# Fitting a minibinder to the helices of a putative zinc-finger

The target, a putative zinc-finger from Pseudomonadota, poses a mixed chemical problem. Its helices display a greasy strip of phenylalanine and leucines, bordered by hydroxyls, amides and charges. A binder has to cover that strip while accommodating polar neighbours that would otherwise be content in water.

Target sequence: MLSCEQATRLLSEGQDRTLTFPEKMNLKVHTAMCSGCREFGRQLGSLRTLIQEEKDAGPAPGKK

Starting minibinder, 93 residues: SGAERERRAKVERVLAKIHGLMRQLALPYLRKVRAASGAEREALKSLYALDSSIFAEEAAKQIKRAFGLSPAEVREVKRKLKAIEDEFAPLMN

Predicted complex (target, then binder):
């Protein structure tokens, strides 16, 4: 089974590439048992989304 | 330059939102560390440090890519992310 270090790095790599089916399955098993890695994965998804939203946003409203 | 100022404002807003994400990453570890002792506690502190470090590294990479940062700008973003790590790391003690 994956260590927490291996899982964390795979989750980060998944931001840049498509993980293989075995990699996806190993992560699924690990995150089912480890709340820390599960939360890390959730926060990576949020990271990607917020950066894309800000990149796509127009000029800042209410410039001060 | 107005375009440069707008880009900097977007990066600063992203960093502020990342602060919140790093807080949400830290909270589950804080709860577990406070309930643990001995070797388990030290292992949890190490895992938090690893997750926090890798998250900050990924954040810097994605910000650089999204906004086309120069090396100097990347160094500044990394400094700010390290400051956020340093804000939460002592809570694990």
């Amino acid at each position: 089974m994956l260590s927490c270090e291996q899982a964390t790095r795979l989750l980060s790599e998944g931001q840049d590439r498509t993980l293989t089916f075995p990699e996806k399955m190993n992560l699924k098993v690990h995150t089912a048992m480890c709340s820390g890695c599960r939360e890390f994965g959730r926060q990576l998804g949020s990271l990607r989304t917020l950066i894309q939203e800000e990149k796509d946003a127009g000029p800042a409203p209410g410039k001060k | 330059s107005g375009a440069e100022r707008e880009r900097r404002a977007k990066v600063e807003r992203v960093l502020a939102k990342i602060h919140g994400l790093m807080r949400q990453l830290a909270l589950p570890y804080l709860r577990k560390v406070r309930a643990a002792s001995g070797a388990e506690r030290e292992a949890l502190k190490s895992l938090y440090a690893l997750d926090s470090s890798i998250f900050a590294e990924e954040a810097a990479k994605q910000i650089k890519r999204a906004f086309g940062l120069s090396p100097a700008e990347v160094r500044e973003v990394k400094r700010k992310l390290k400051a956020i790590e340093d804000e939460f790391a002592p809570l694990m003690n």

All structures and binding outcomes here are computed predictions, with nothing measured. Each design makes one replacement in the running best, the top-ranked binder so far.

## Helix 2 beside the target's Ser12 and Asp16

With glutamine in place of Glu58, the binder is predicted to bind far more tightly. The glutamate hydrogen-bonds to the target's Ser12 and lies against Gln15 and Leu44, but sits near the negative Asp16. Glutamine keeps those contacts, adds hydrogen bonds to Asp16 and the Ser12 backbone, and reaches the target's Leu47. Trading charge repulsion for a hydrogen-bond donor probably explains the gain, and Gln58 is carried forward.

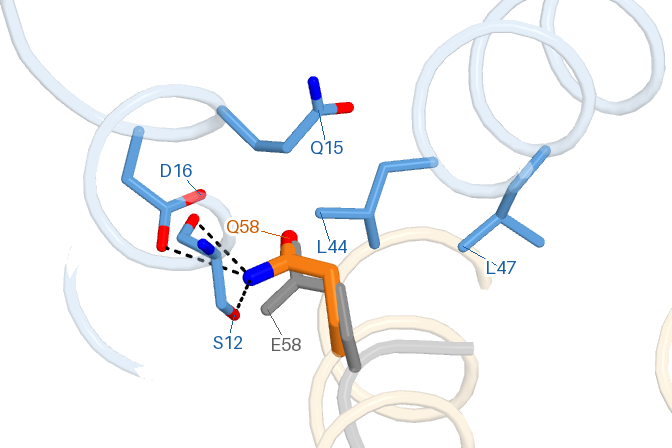
Glutamine (orange) in place of Glu58 (gray), with the target's Ser12, Gln15, Asp16, Leu44 and Leu47 in blue. Only one of the repeated predictions is pictured each time, with dashes for its possible hydrogen bonds; the text goes by what most predictions agree on, which may be fewer bonds.

## Helix 1 around the target's Glu54

Tyrosine in place of Lys17 brings a large predicted loss. The lysine rests on the target's Leu50 and forms a salt bridge with Glu54. The variant cannot be placed reliably on the target, so it offers no contacts to explain the loss, though the bulky ring may not fit. Lys17 stays.

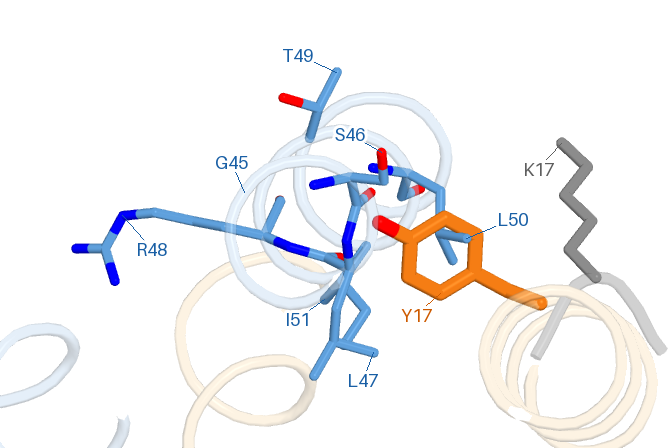
Tyrosine in place of Lys17, overlaid on the earlier design's pose, with the target's Gly45 through Ile51.

Put phenylalanine in place of Lys10 and the binder is expected to bind much like the running best. The ring gives up a hydrogen bond to the target's Ala57 backbone and spreads over Glu54, Lys55, Gly58 and Pro59. The trade appears even, and Lys10 remains.

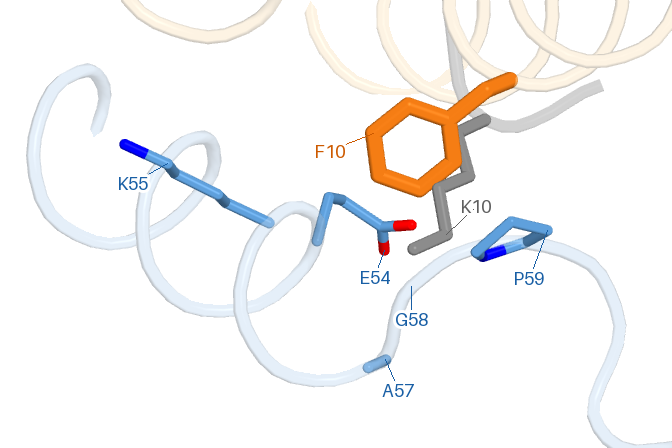
Phenylalanine in place of Lys10, with the target's Glu54, Lys55, Ala57, Gly58 and Pro59.

## Helix 2 at the target's Thr8 and Phe40

With glutamine in place of Asp51, the binder is predicted to outperform the running best. Both side chains hydrogen-bond to the target's Thr8 and touch Phe40, but glutamine also nestles against Thr8. The binder's Leu50 now meets that threonine too, and its Lys32 bonds to the target's Ser35. A longer, uncharged polar group plausibly suits this edge of the greasy strip, since covering a carboxylate is costly. Gln51 joins Gln58 in the running best.

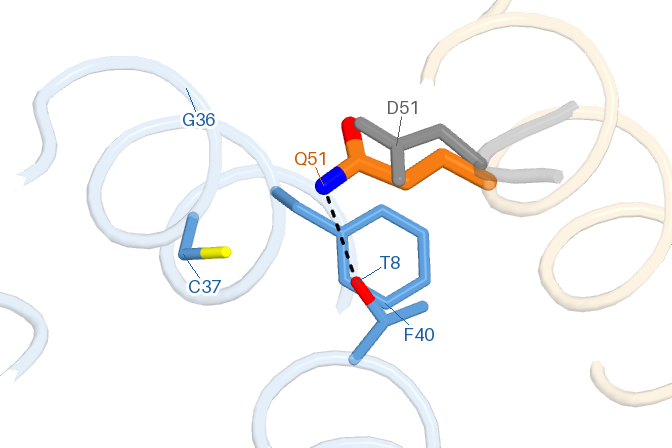
Glutamine in place of Asp51, with the target's Thr8, Gly36, Cys37 and Phe40.

## The rim along helix 1

Were the binder to take tryptophan in place of Glu6, predicted binding would hardly change. Glutamate touches only the target's Pro59, while tryptophan covers Pro59 through Pro61 and hydrogen-bonds to the Gly58 and Pro59 backbone. This loop may be too mobile to reward extra contact. Glu6 stays.

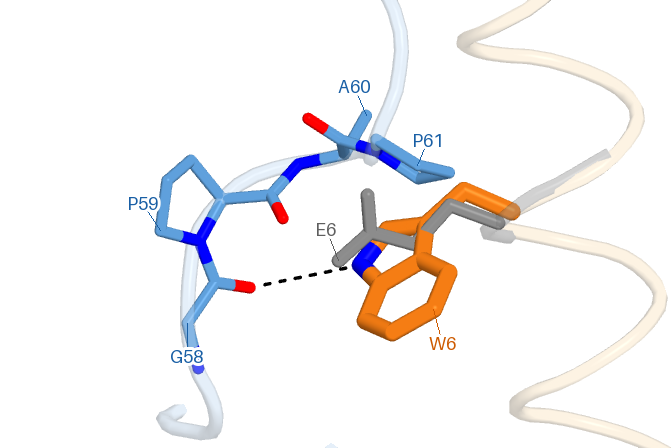
Tryptophan in place of Glu6, with the target's Gly58 through Pro61.

I read lysine in place of Gln24 as a non-event for predicted binding. A hydrogen bond to the target's Gln43 gives way to glancing contact with Glu39 and Gln43, suggesting that the bond is worth little. Gln24 is retained.

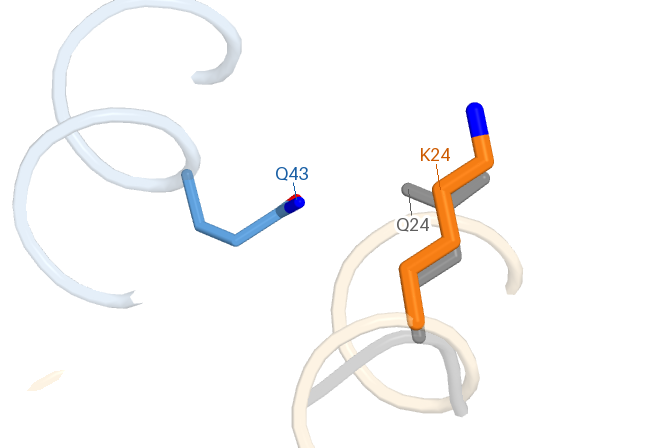
Lysine in place of Gln24, with the target's Gln43.

## Around the target's Phe40 and Gln43

After histidine goes in place of Gln51, the modelled binder likely binds as before. Histidine preserves the hydrogen bond to the target's Thr8 and the packing against Thr8 and Phe40. Its added reach to Gly36 and Cys37 brings no evident benefit, so Gln51 stays.

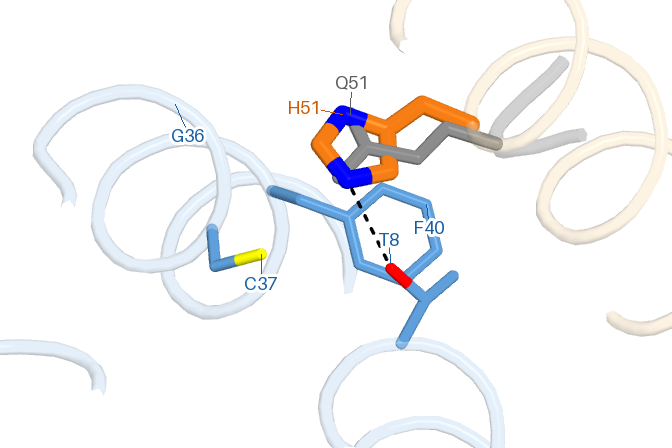
Histidine in place of Gln51, with the target's Thr8, Gly36, Cys37 and Phe40.

Glutamate in place of Gln24 makes no real difference to computed binding. It loses the hydrogen bond and only grazes the target's Gln43. The position evidently tolerates either charge, and the running best keeps glutamine.

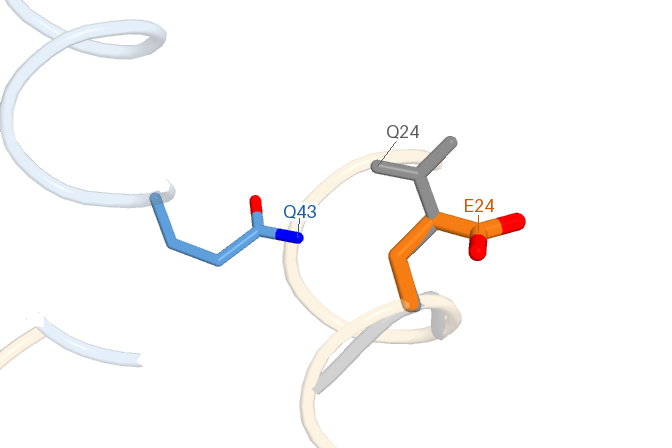
Glutamate in place of Gln24, with the target's Gln43.

Put tyrosine in place of Phe55 and predicted binding ends up about level. Either ring sits among the target's Phe40, Gln43, Leu44 and Leu47. The new hydroxyl bonds to the Gln43 backbone, while the binder's Gln62 loses touch with the target's Leu47. The shared ring probably does the main work, and Phe55 remains.

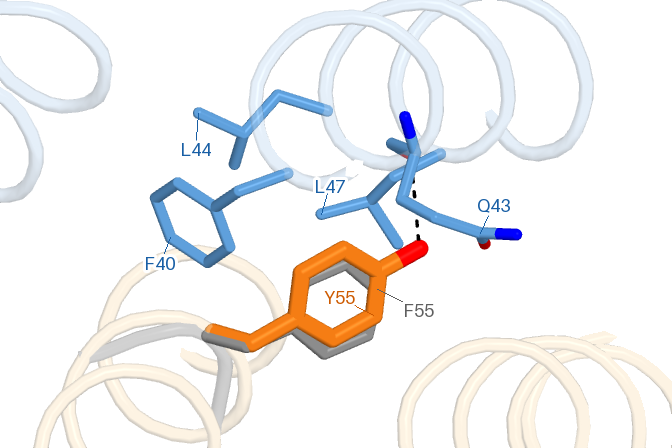
Tyrosine in place of Phe55, with the target's Phe40, Gln43, Leu44 and Leu47.

## The target's C-terminal loop

With lysine in place of Glu6, the binder is predicted to match the running best. Contact with the target's Pro59 disappears and nothing lasting replaces it. As with tryptophan, the result suggests that this position contributes little, and the replacement is dropped.

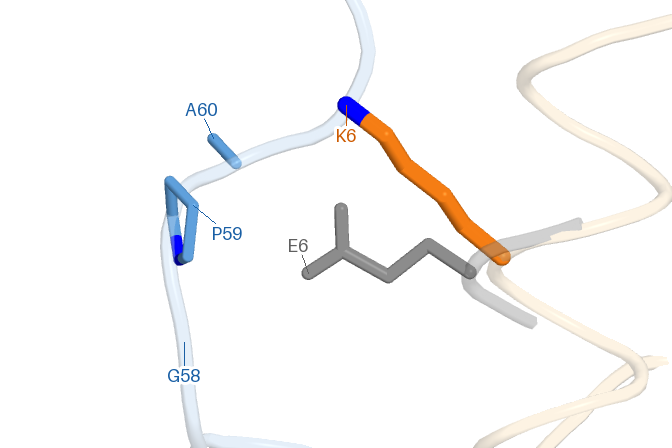
Lysine in place of Glu6, with the target's Gly58, Pro59 and Ala60.

## Along the hydrophobic strip

Were the binder to take leucine in place of Gln51, the predicted result would be a loss of binding. Leucine still lies against the target's Thr8 and Phe40, but its side chain cannot hydrogen-bond. The binder's Gln24 and Lys32 also lose their bonds to the target, and its Leu50 slips off the target's Thr8. Since glutamine and histidine fare better than leucine, and aspartate trails glutamine, the position seems to want a neutral hydrogen-bonding group. Gln51 stays.

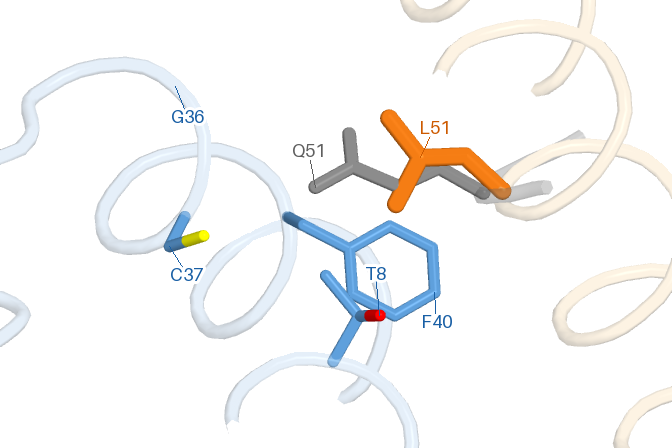
Leucine in place of Gln51, with the target's Thr8, Gly36, Cys37 and Phe40.

As I see it, threonine in place of Val14 is neutral for modelled binding. Valine leans on the target's Leu50 and Glu54, whereas the similarly shaped but polar threonine only brushes them and Ile51. That packing appears dispensable, though Val14 is kept.

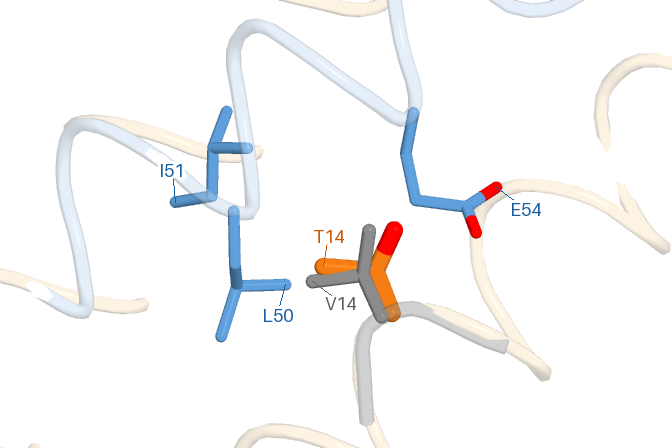
Threonine in place of Val14, with the target's Leu50, Ile51 and Glu54.

After valine goes in place of Ile54, the binder is expected to bind as before. The smaller side chain exchanges contact with the target's Arg9 for Thr8 and still reaches Phe40, which may be what counts. Ile54 remains.

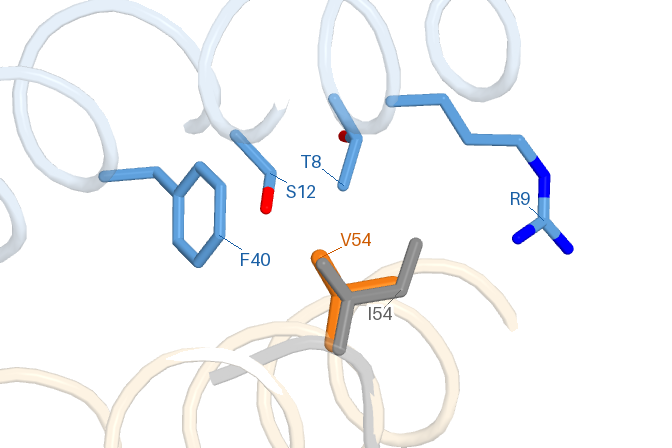
Valine in place of Ile54, with the target's Thr8, Arg9, Ser12 and Phe40.

## The polar borders of the strip

Tyrosine in place of Lys32 leaves predicted binding essentially unchanged. Both hydrogen-bond to the target's Ser35, so the positive charge seems unnecessary. The running best keeps Lys32.

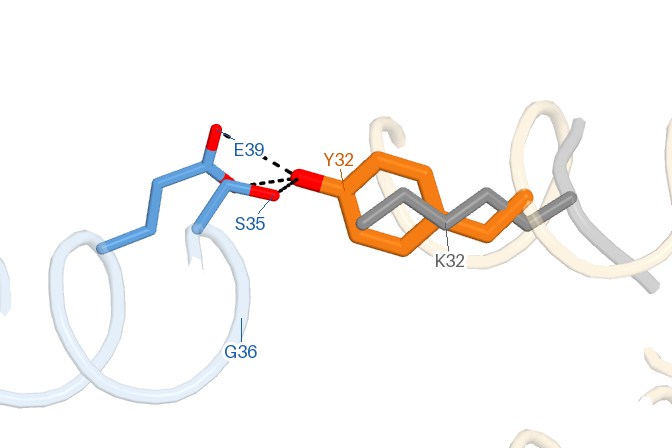
Tyrosine in place of Lys32, with the target's Ser35, Gly36 and Glu39.

Put glutamate in place of Ala66 and the design ends up with about the same computed binding. Alanine scarcely reaches the target's Ile51 and Lys55, while glutamate settles against both and forms a salt bridge with the lysine. Such a pair may only repay the cost of shedding water. Ala66 stays.

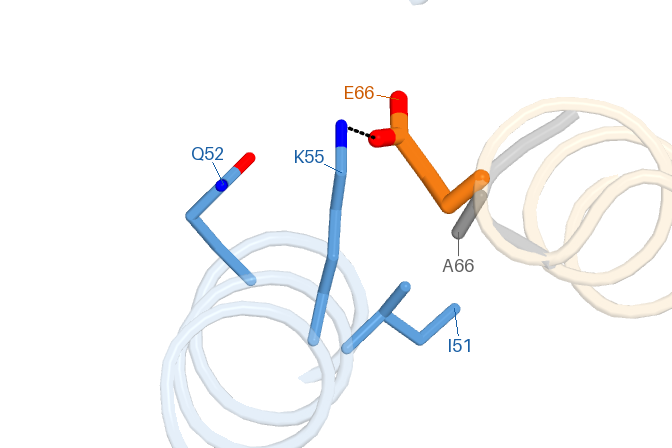
Glutamate in place of Ala66, with the target's Ile51, Gln52 and Lys55.

With glycine in place of Lys17, the binder is predicted to match the running best. The salt bridge to the target's Glu54 vanishes, and contact with Leu50 becomes faint. The binder's Val14 and Leu21 also leave that leucine, although Val14 picks up the target's Ile51. The contacts do not explain why this costs so little, but the result suggests that tyrosine's loss here comes from its bulk rather than the missing lysine. Glycine is not adopted.

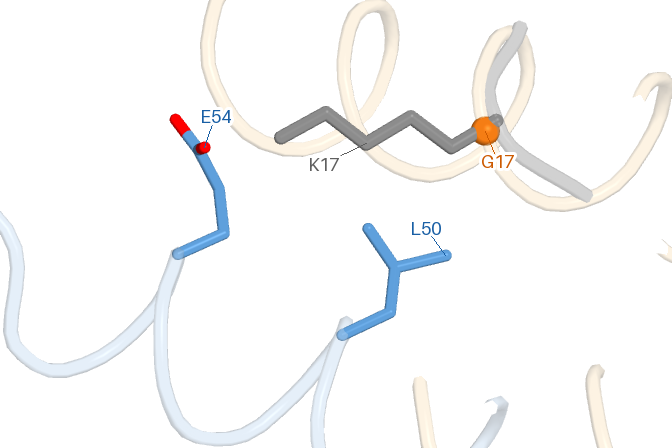
Glycine in place of Lys17, with the target's Leu50 and Glu54.

## The whole interface

The best design overall has glutamine in place of both Asp51 and Glu58, and its predicted binding is far better than that of the starting design.

Final sequence: SGAERERRAKVERVLAKIHGLMRQLALPYLRKVRAASGAEREALKSLYALQSSIFAEQAAKQIKRAFGLSPAEVREVKRKLKAIEDEFAPLMN

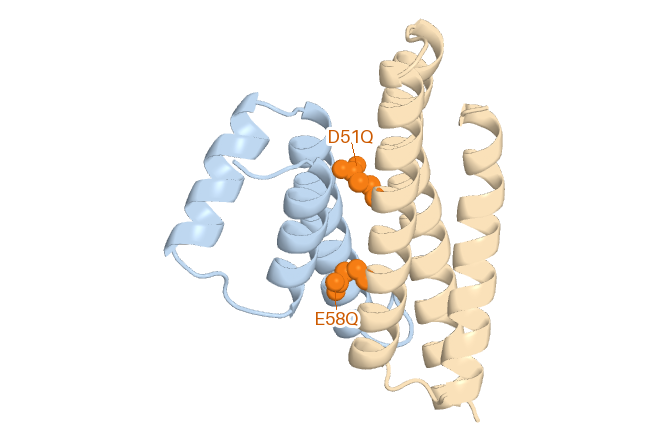
The final complex, with the target pale blue, the binder pale orange and its Gln51 and Gln58 side chains as orange spheres.

The predictions favor a hydrophobic centre flanked by neutral polar groups. In the confidently modelled final interface, the binder's Ile18, Leu21, Ile54, Phe55 and Ala59 cover the target's Phe40, Leu44, Leu47 and Leu50. Only conservative replacements are tested in this centre, and both valine at 54 and tyrosine at 55 are tolerated.

The clearest preferences lie beside it. Binder position 58 favors an uncharged amide that can hydrogen-bond around the target's Ser12 without repelling Asp16. Position 51 favors glutamine or histidine, which bond to the target's Thr8 while resting on Phe40. Binder positions 6, 10, 14, 24, 32 and 66 accept the replacements tried, with no predicted reward for extra contacts. What the predictions disfavor is a negative charge at 51 or 58, a purely greasy side chain at 51, and a bulky ring such as tyrosine at 17.